User: The target is a helix-hairpin-helix domain-containing protein from Alphaproteobacteria: MRKLVLAAALSGTMLTLSACSGGTEDATETSEAAVPADTGSADAAATDGAVLDASTATVEELAAVEGVSEELAAAIVAGQPYASVTDLNAKLLETLDAEQAAAVLEGVFVPVNLNTASKDELRLIPGMTEKMEHEFEEYRPYADMGDFDREIGKYVDEAEVARFKNYVTL
The starting antibody Fv is: VH: QVQLQQSGSEMARPGASVKLPCKASGDDFLLNFFHWVKQRHGHGPEWIGNITVGGTSKNYAEKFKNKVTLTVDRSSRTVYMHLSRLTSEDSAVYYCTRDGARVTMAYWGQGTSLTVSS VL: DILMTQTPLSLPVSLGDQASISCRSSQNLVDYKGKIFLEWYLQRPGQSPKLLIYKASNRASGVPDRFSGSGSGTDFTLKISRVEAEDLGIYYCFQDFQFPFTFGGGTKLEIK

Predicted complex (target, then binder):
Amino acid sequence: MRKLVLAAALSGTMLTLSACSGGTEDATETSEAAVPADTGSADAAATDGAVLDASTATVEELAAVEGVSEELAAAIVAGQPYASVTDLNAKLLETLDAEQAAAVLEGVFVPVNLNTASKDELRLIPGMTEKMEHEFEEYRPYADMGDFDREIGKYVDEAEVARFKNYVTL
Amino acid sequence: QVQLQQSGSEMARPGASVKLPCKASGDDFLLNFFHWVKQRHGHGPEWIGNITVGGTSKNYAEKFKNKVTLTVDRSSRTVYMHLSRLTSEDSAVYYCTRDGARVTMAYWGQGTSLTVSS
Amino acid sequence: DILMTQTPLSLPVSLGDQASISCRSSQNLVDYKGKIFLEWYLQRPGQSPKLLIYKASNRASGVPDRFSGSGSGTDFTLKISRVEAEDLGIYYCFQDFQFPFTFGGGTKLEIK
């Protein structure tokens, strides 16, 4: 369930959230029991609609990712934890071809450190270009994400900067 | 060796749309930025915008934002520039370009000459 | 948008002369790491532009060493130590510091 974050920028103009039909369909039901049970699995819930951390995700969470079968989800969990995204990628390539593995990495990843990641790790970030891999390294060290926003935003649009942030850490 | 293949000439009528191809040969299609540049006869070049093939980034100069759409077809290794609502001011040579590893617009196609006439 | 202003607009020369072309940007093109976001292109008649210089002073592959670039901040210069016939055409400076990327108006290098 790869969810786009709903940016309800309409402060107060609730078109009604009710305009809603279909959005996060469970969001409206306030059935106390039907509240998604995501409160108990903090790490997995924190990645709702976001990129799952391959080292901590459950079979259930992984199987919900497009392109991940129950069998693959079990295989991923069996290999946890992953020291690096290159280890995860090697695991995926045991059963998937390169294109399929790259698609899975969009939703399941091992965050790479902006200041210390190897070239091989950076190159596994979904949508990474050769130029951007070089520029990620060129602007090291990053003191905070403001440095990342400013310097990487010279090359790519704001949405792409935000997308990259799903795959990196400091 | 990188080569960017563009059509030589295109003709269109005012009000129509056209889709200009740029087919990349050589390595690294998915790992690159592609740009489009407009040059009217007797004028300097103007940067239109760029697109990443592997990512989602698209940037357009403001004057082209409602005229141009850039797309990619990965299976044919082709970047397309879509021009809409053509007028005679759209008559120009359109260059496709690709970045090098550390350099913006290191490689240039031969250009497509677009003529918009009634 | 960053405005790129080239001078002169036309530069008549004799073969063998030294030529100097200036480019000024409306904003600083140098980032905090000292990288300079300025390129020079040559467009010969009937051809697409070709990259000559990147990051203000680095010659692109295959560019003769009679071409040199210099400058920082907002003022940049391209020099040709001895002009040859193949150097005739229009020179453009270009910034890739911020979107939208922009070209200078061009300097035509031509025979007196």
How does it sit?

Reply: VH meets the target around T129 to H134 and V156 to E160, while VL's CDR-L1 lies against E135 to R140 and E151 to Y155. Numbering is sequential along each chain, and binder residues are marked VH or VL. All structures and binding outcomes here are computed, not measured.

User: VL D31 hydrogen-bonds to Y139 and pairs with K154, but sits near the like-charged E151. What does D31->N do?

Reply: It is predicted to be neutral. Asparagine keeps the Y139 bond, and losing both an attraction and a repulsion may even out.

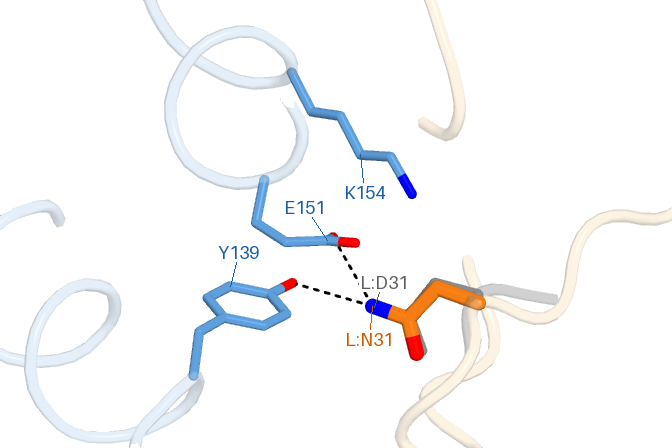
VL D31->N near Y139, E151 and K154, with the old side chain gray, the new one orange and target residues blue. Here and below, any dashes link polar atoms that lie close in one sampled model; the text goes by what most predictions agree on, which may be fewer bonds.

User: VH G55, in CDR-H2, only grazes G127, E160 and R163. What about G55->K?

Reply: The prediction is deleterious. Lysine forms a salt bridge with E106 and contacts G127 and R163, but the pose shifts and VH T56 loses its hydrogen bonds to E160. The long side chain probably cannot fit without moving the loop.

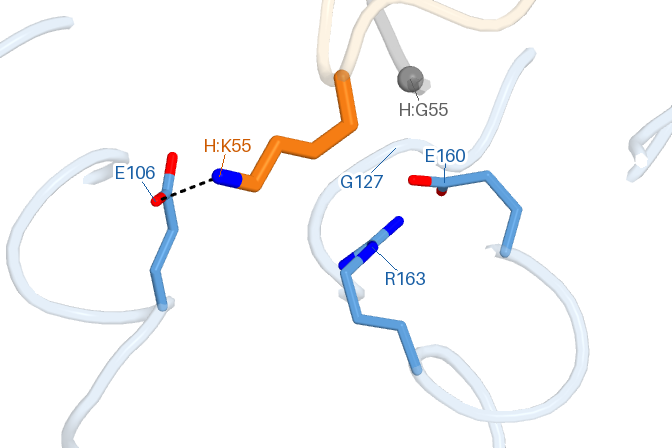
VH G55->K among E106, G127, E160 and R163.

User: In CDR-H3, VH D99 forms a salt bridge with K131. And D99->N?

Reply: That is predicted to be strongly deleterious, leaving no reliable pose. Since asparagine is similar in size, the missing charge is the likely cause.

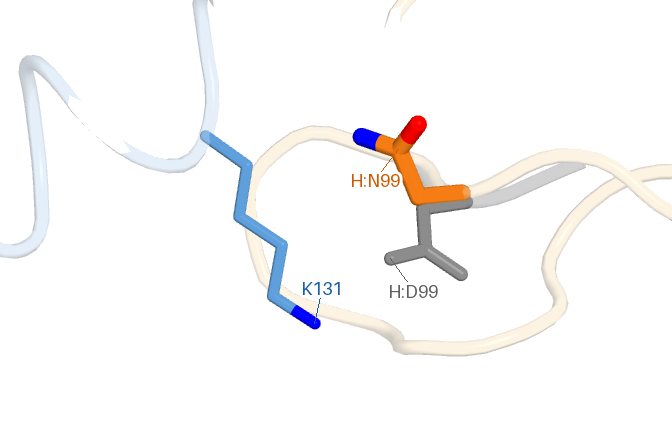
VH D99->N overlaid on the earlier pose, beside K131.

User: VH F33, in CDR-H1, rests against T129, K131, M132 and V156. How does F33->I fare?

Reply: It comes out neutral in the prediction. Of those partners isoleucine keeps T129, while CDR-H2 trades bonds to D157 for bonds to G127 and E160. The ring seems dispensable.

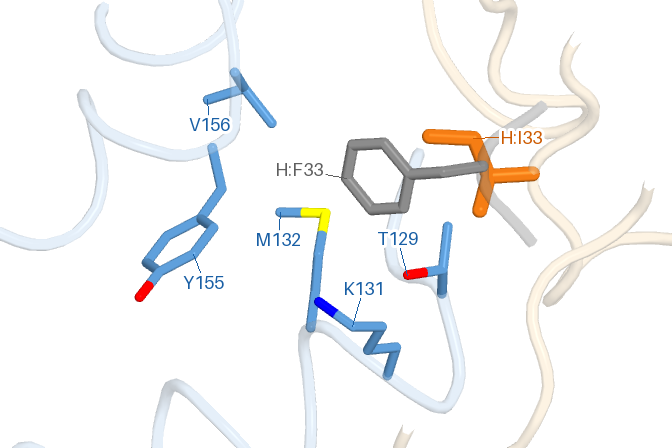
VH F33->I with T129, K131, M132, Y155 and V156.

User: VL F37 lies against Y155. What happens with F37->E?

Reply: A deleterious effect is predicted. Glutamate hydrogen-bonds to Y155, which apparently does not repay the lost aromatic packing.

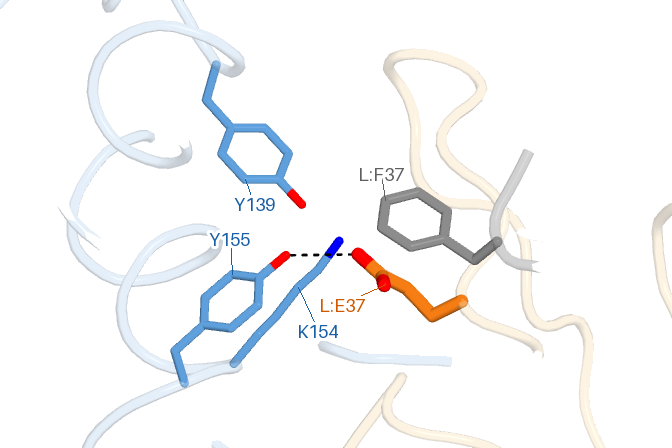
VL F37->E near Y139, K154 and Y155.

User: VH L31 shares a backbone hydrogen bond with E130. What of L31->Q?

Reply: This mutation is predicted to be neutral. Glutamine also bonds to the E130 backbone, so it probably adds little.

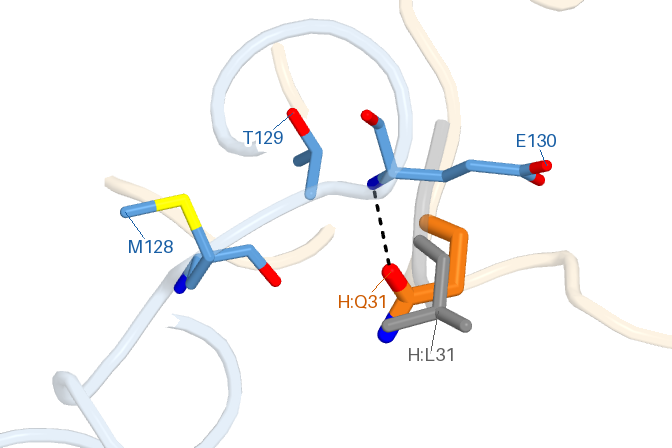
VH L31->Q beside M128, T129 and E130.

User: And L31->Y, at that same VH contact with E130?

Reply: It is predicted to be beneficial, giving the best design so far. Tyrosine keeps the backbone bond and packs against T129, while VH F33 gains contact with Y155. The ring likely covers surface that leucine and glutamine leave open.

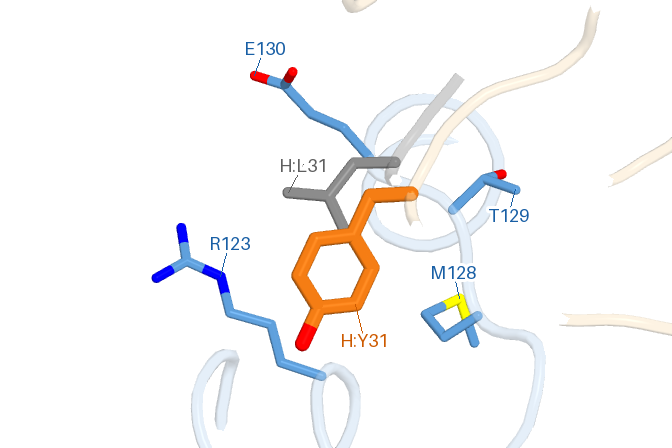
VH L31->Y with R123, M128, T129 and E130.

User: In that design, VL Y32 touches Y139 and E151. What does Y32->R do?

Reply: The predicted effect is neutral, so tyrosine stays. Arginine pairs with D147 and E151, but approaches the positive R150, and the bridge from VH R102 to E138 disappears. Gains and losses may cancel.

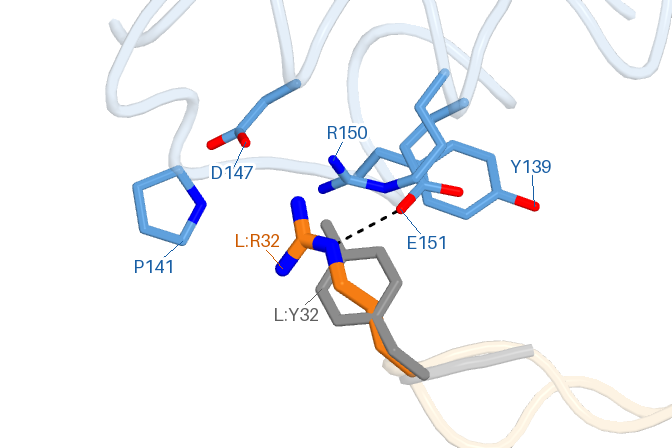
VL Y32->R among Y139, P141, D147, R150 and E151.

User: VH N32 just brushes T129. How about N32->V?

Reply: That step is predicted to be deleterious. Valine makes equally little contact, but VH F33 loses Y155 and VH R102 loses its E138 bridge. Asparagine may help shape the loop.

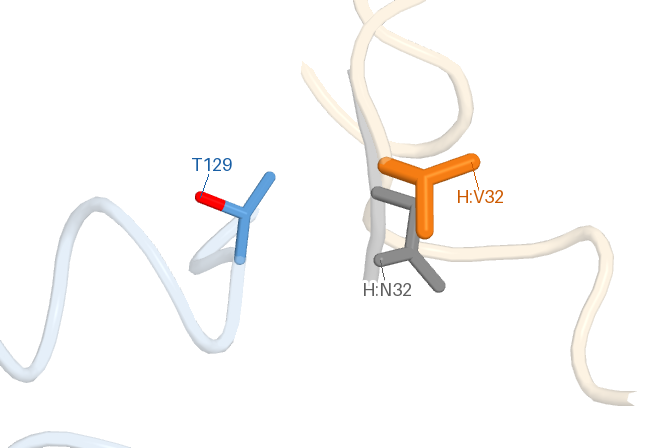
VH N32->V near T129.

User: VL K35 pairs with E135 and E138 and leans on Y139. And K35->R?

Reply: Neutral is the prediction. Arginine keeps the E135 bridge and hydrogen-bonds to Y139 and Y155, but E138 loses its bridges to this position and to VH R102. Either positive residue seems to suit this acidic patch.

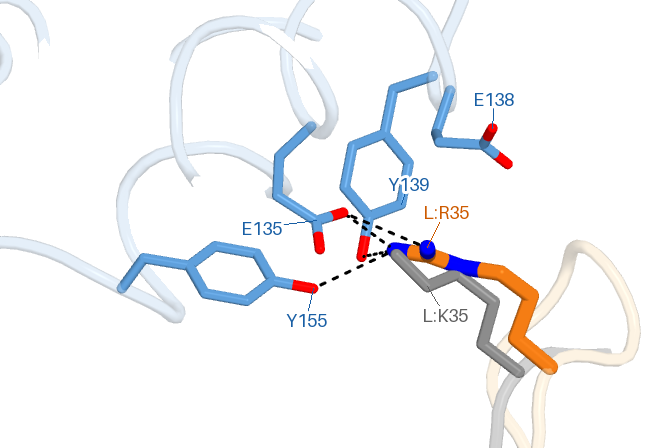
VL K35->R with E135, E138, Y139 and Y155.

User: Back at VH D99, still paired with K131, what does D99->W do?

Reply: The predicted result is strongly deleterious, with no dependable pose. Tryptophan adds bulk, but it shares with asparagine the loss of charge, which suggests an acid matters here.

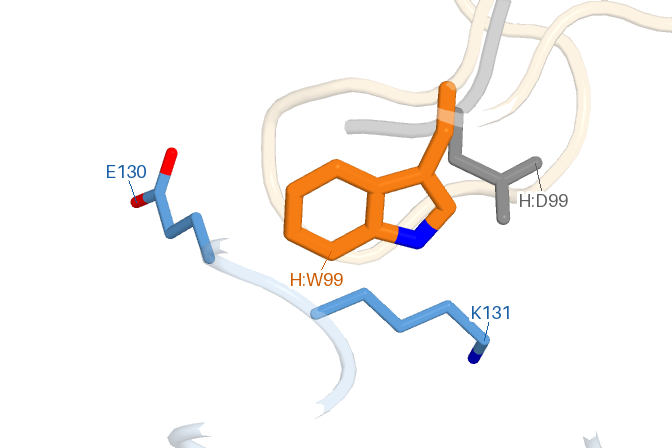
VH D99->W beside E130 and K131.

User: VH A101 sits against E130. What about A101->Y?

Reply: It is predicted to be deleterious. Tyrosine finds no partner beyond E130, and neighboring VH R102 loses its E138 bridge, perhaps because the ring crowds CDR-H3.

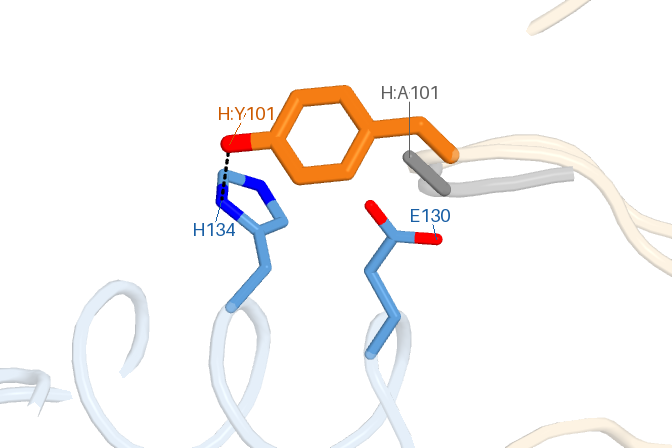
VH A101->Y near E130 and H134.

User: VH F33 now contacts T129, M132, Y155 and V156. How does F33->D fare?

Reply: The mutation is predicted to be strongly deleterious. Aspartate scarcely reaches T129, the pose shifts, and CDR-H2 loses contacts with V156, D157 and E160. Since isoleucine is tolerated, the likely problem is a charge in a largely nonpolar spot.

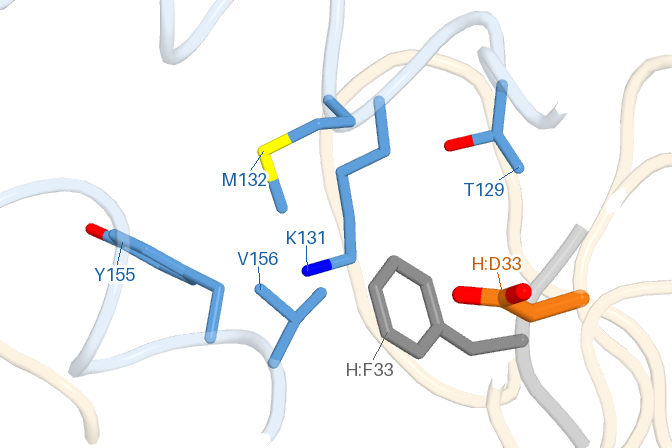
VH F33->D among T129, K131, M132, Y155 and V156.

User: VH V103, in CDR-H3, hardly touches K131. And V103->S?

Reply: A beneficial effect is predicted, and serine joins VH Y31 in the best design so far. It too hardly touches K131, so the contacts do not explain the gain.

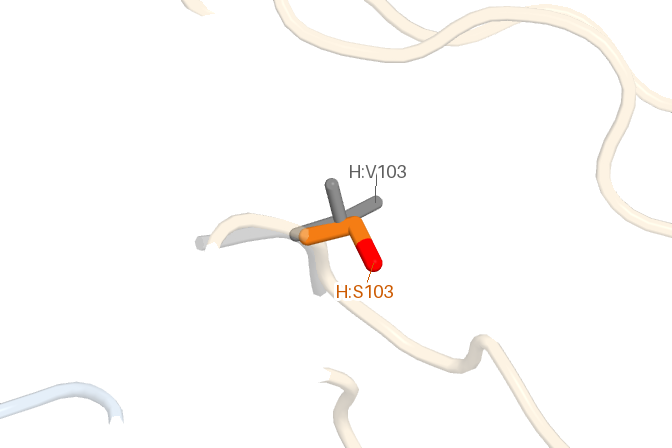
VH V103->S, with no target residue close enough to draw.

User: With VH F33 still against T129, M132, Y155 and V156, what does F33->M do?

Reply: It is predicted to be beneficial and is kept. Methionine only skims T129, Y155 and V156, while K131 switches its salt bridge from VH D99 to VL D96. A flexible, nonpolar side chain may let the interface settle in a way that the stiffer phenylalanine and isoleucine do not, without aspartate's charge.

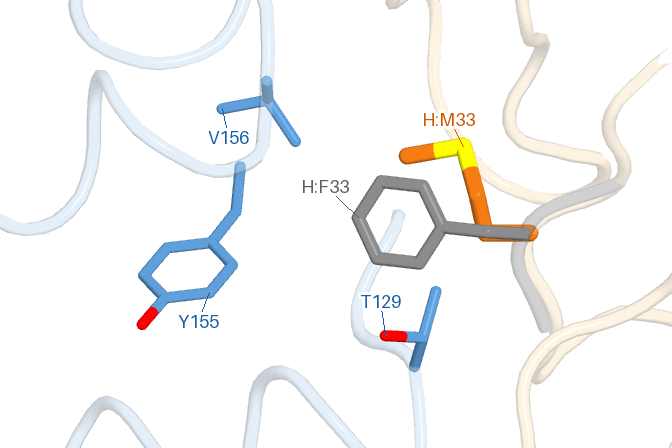
VH F33->M near T129, Y155 and V156, with the earlier binder overlaid on the new pose.

User: Which design is best overall, and what does this target want?

Reply: The best carries VH L31->Y + F33->M + V103->S and is predicted to bind far better than the start: VH: QVQLQQSGSEMARPGASVKLPCKASGDDFLYNMFHWVKQRHGHGPEWIGNITVGGTSKNYAEKFKNKVTLTVDRSSRTVYMHLSRLTSEDSAVYYCTRDGARSTMAYWGQGTSLTVSS VL: DILMTQTPLSLPVSLGDQASISCRSSQNLVDYKGKIFLEWYLQRPGQSPKLLIYKASNRASGVPDRFSGSGSGTDFTLKISRVEAEDLGIYYCFQDFQFPFTFGGGTKLEIK

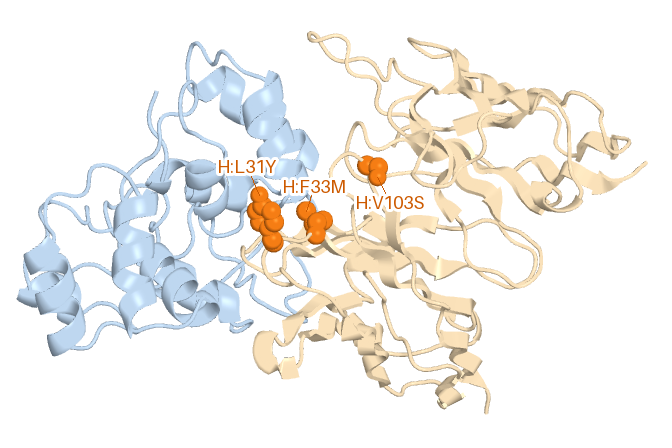
The final complex, with the target pale blue, the binder pale orange and the changed side chains as orange spheres.

In CDR-H1, the predictions favor tyrosine at VH 31, which ends up covering R123 and M128 to E130, asparagine over valine at VH 32, and a nonpolar residue at VH 33, methionine being the best tried. In CDR-H3, they favor aspartate at VH 99 beside K131, even though VL D96 holds that bridge in the end, and small residues at VH 101 and 103.

VH T56, S57 and K58 hold D157 and E160, and VH R102 pairs with E138, though none is mutated directly. On VL, the predictions support phenylalanine at 37 against Y155 and either lysine or arginine at 35 facing E135, while 31 and 32 tolerate the changes tried.

They disfavor removing the acid at VH 99, adding one at VH 33 or VL 37, and placing large side chains at VH 55 or 101.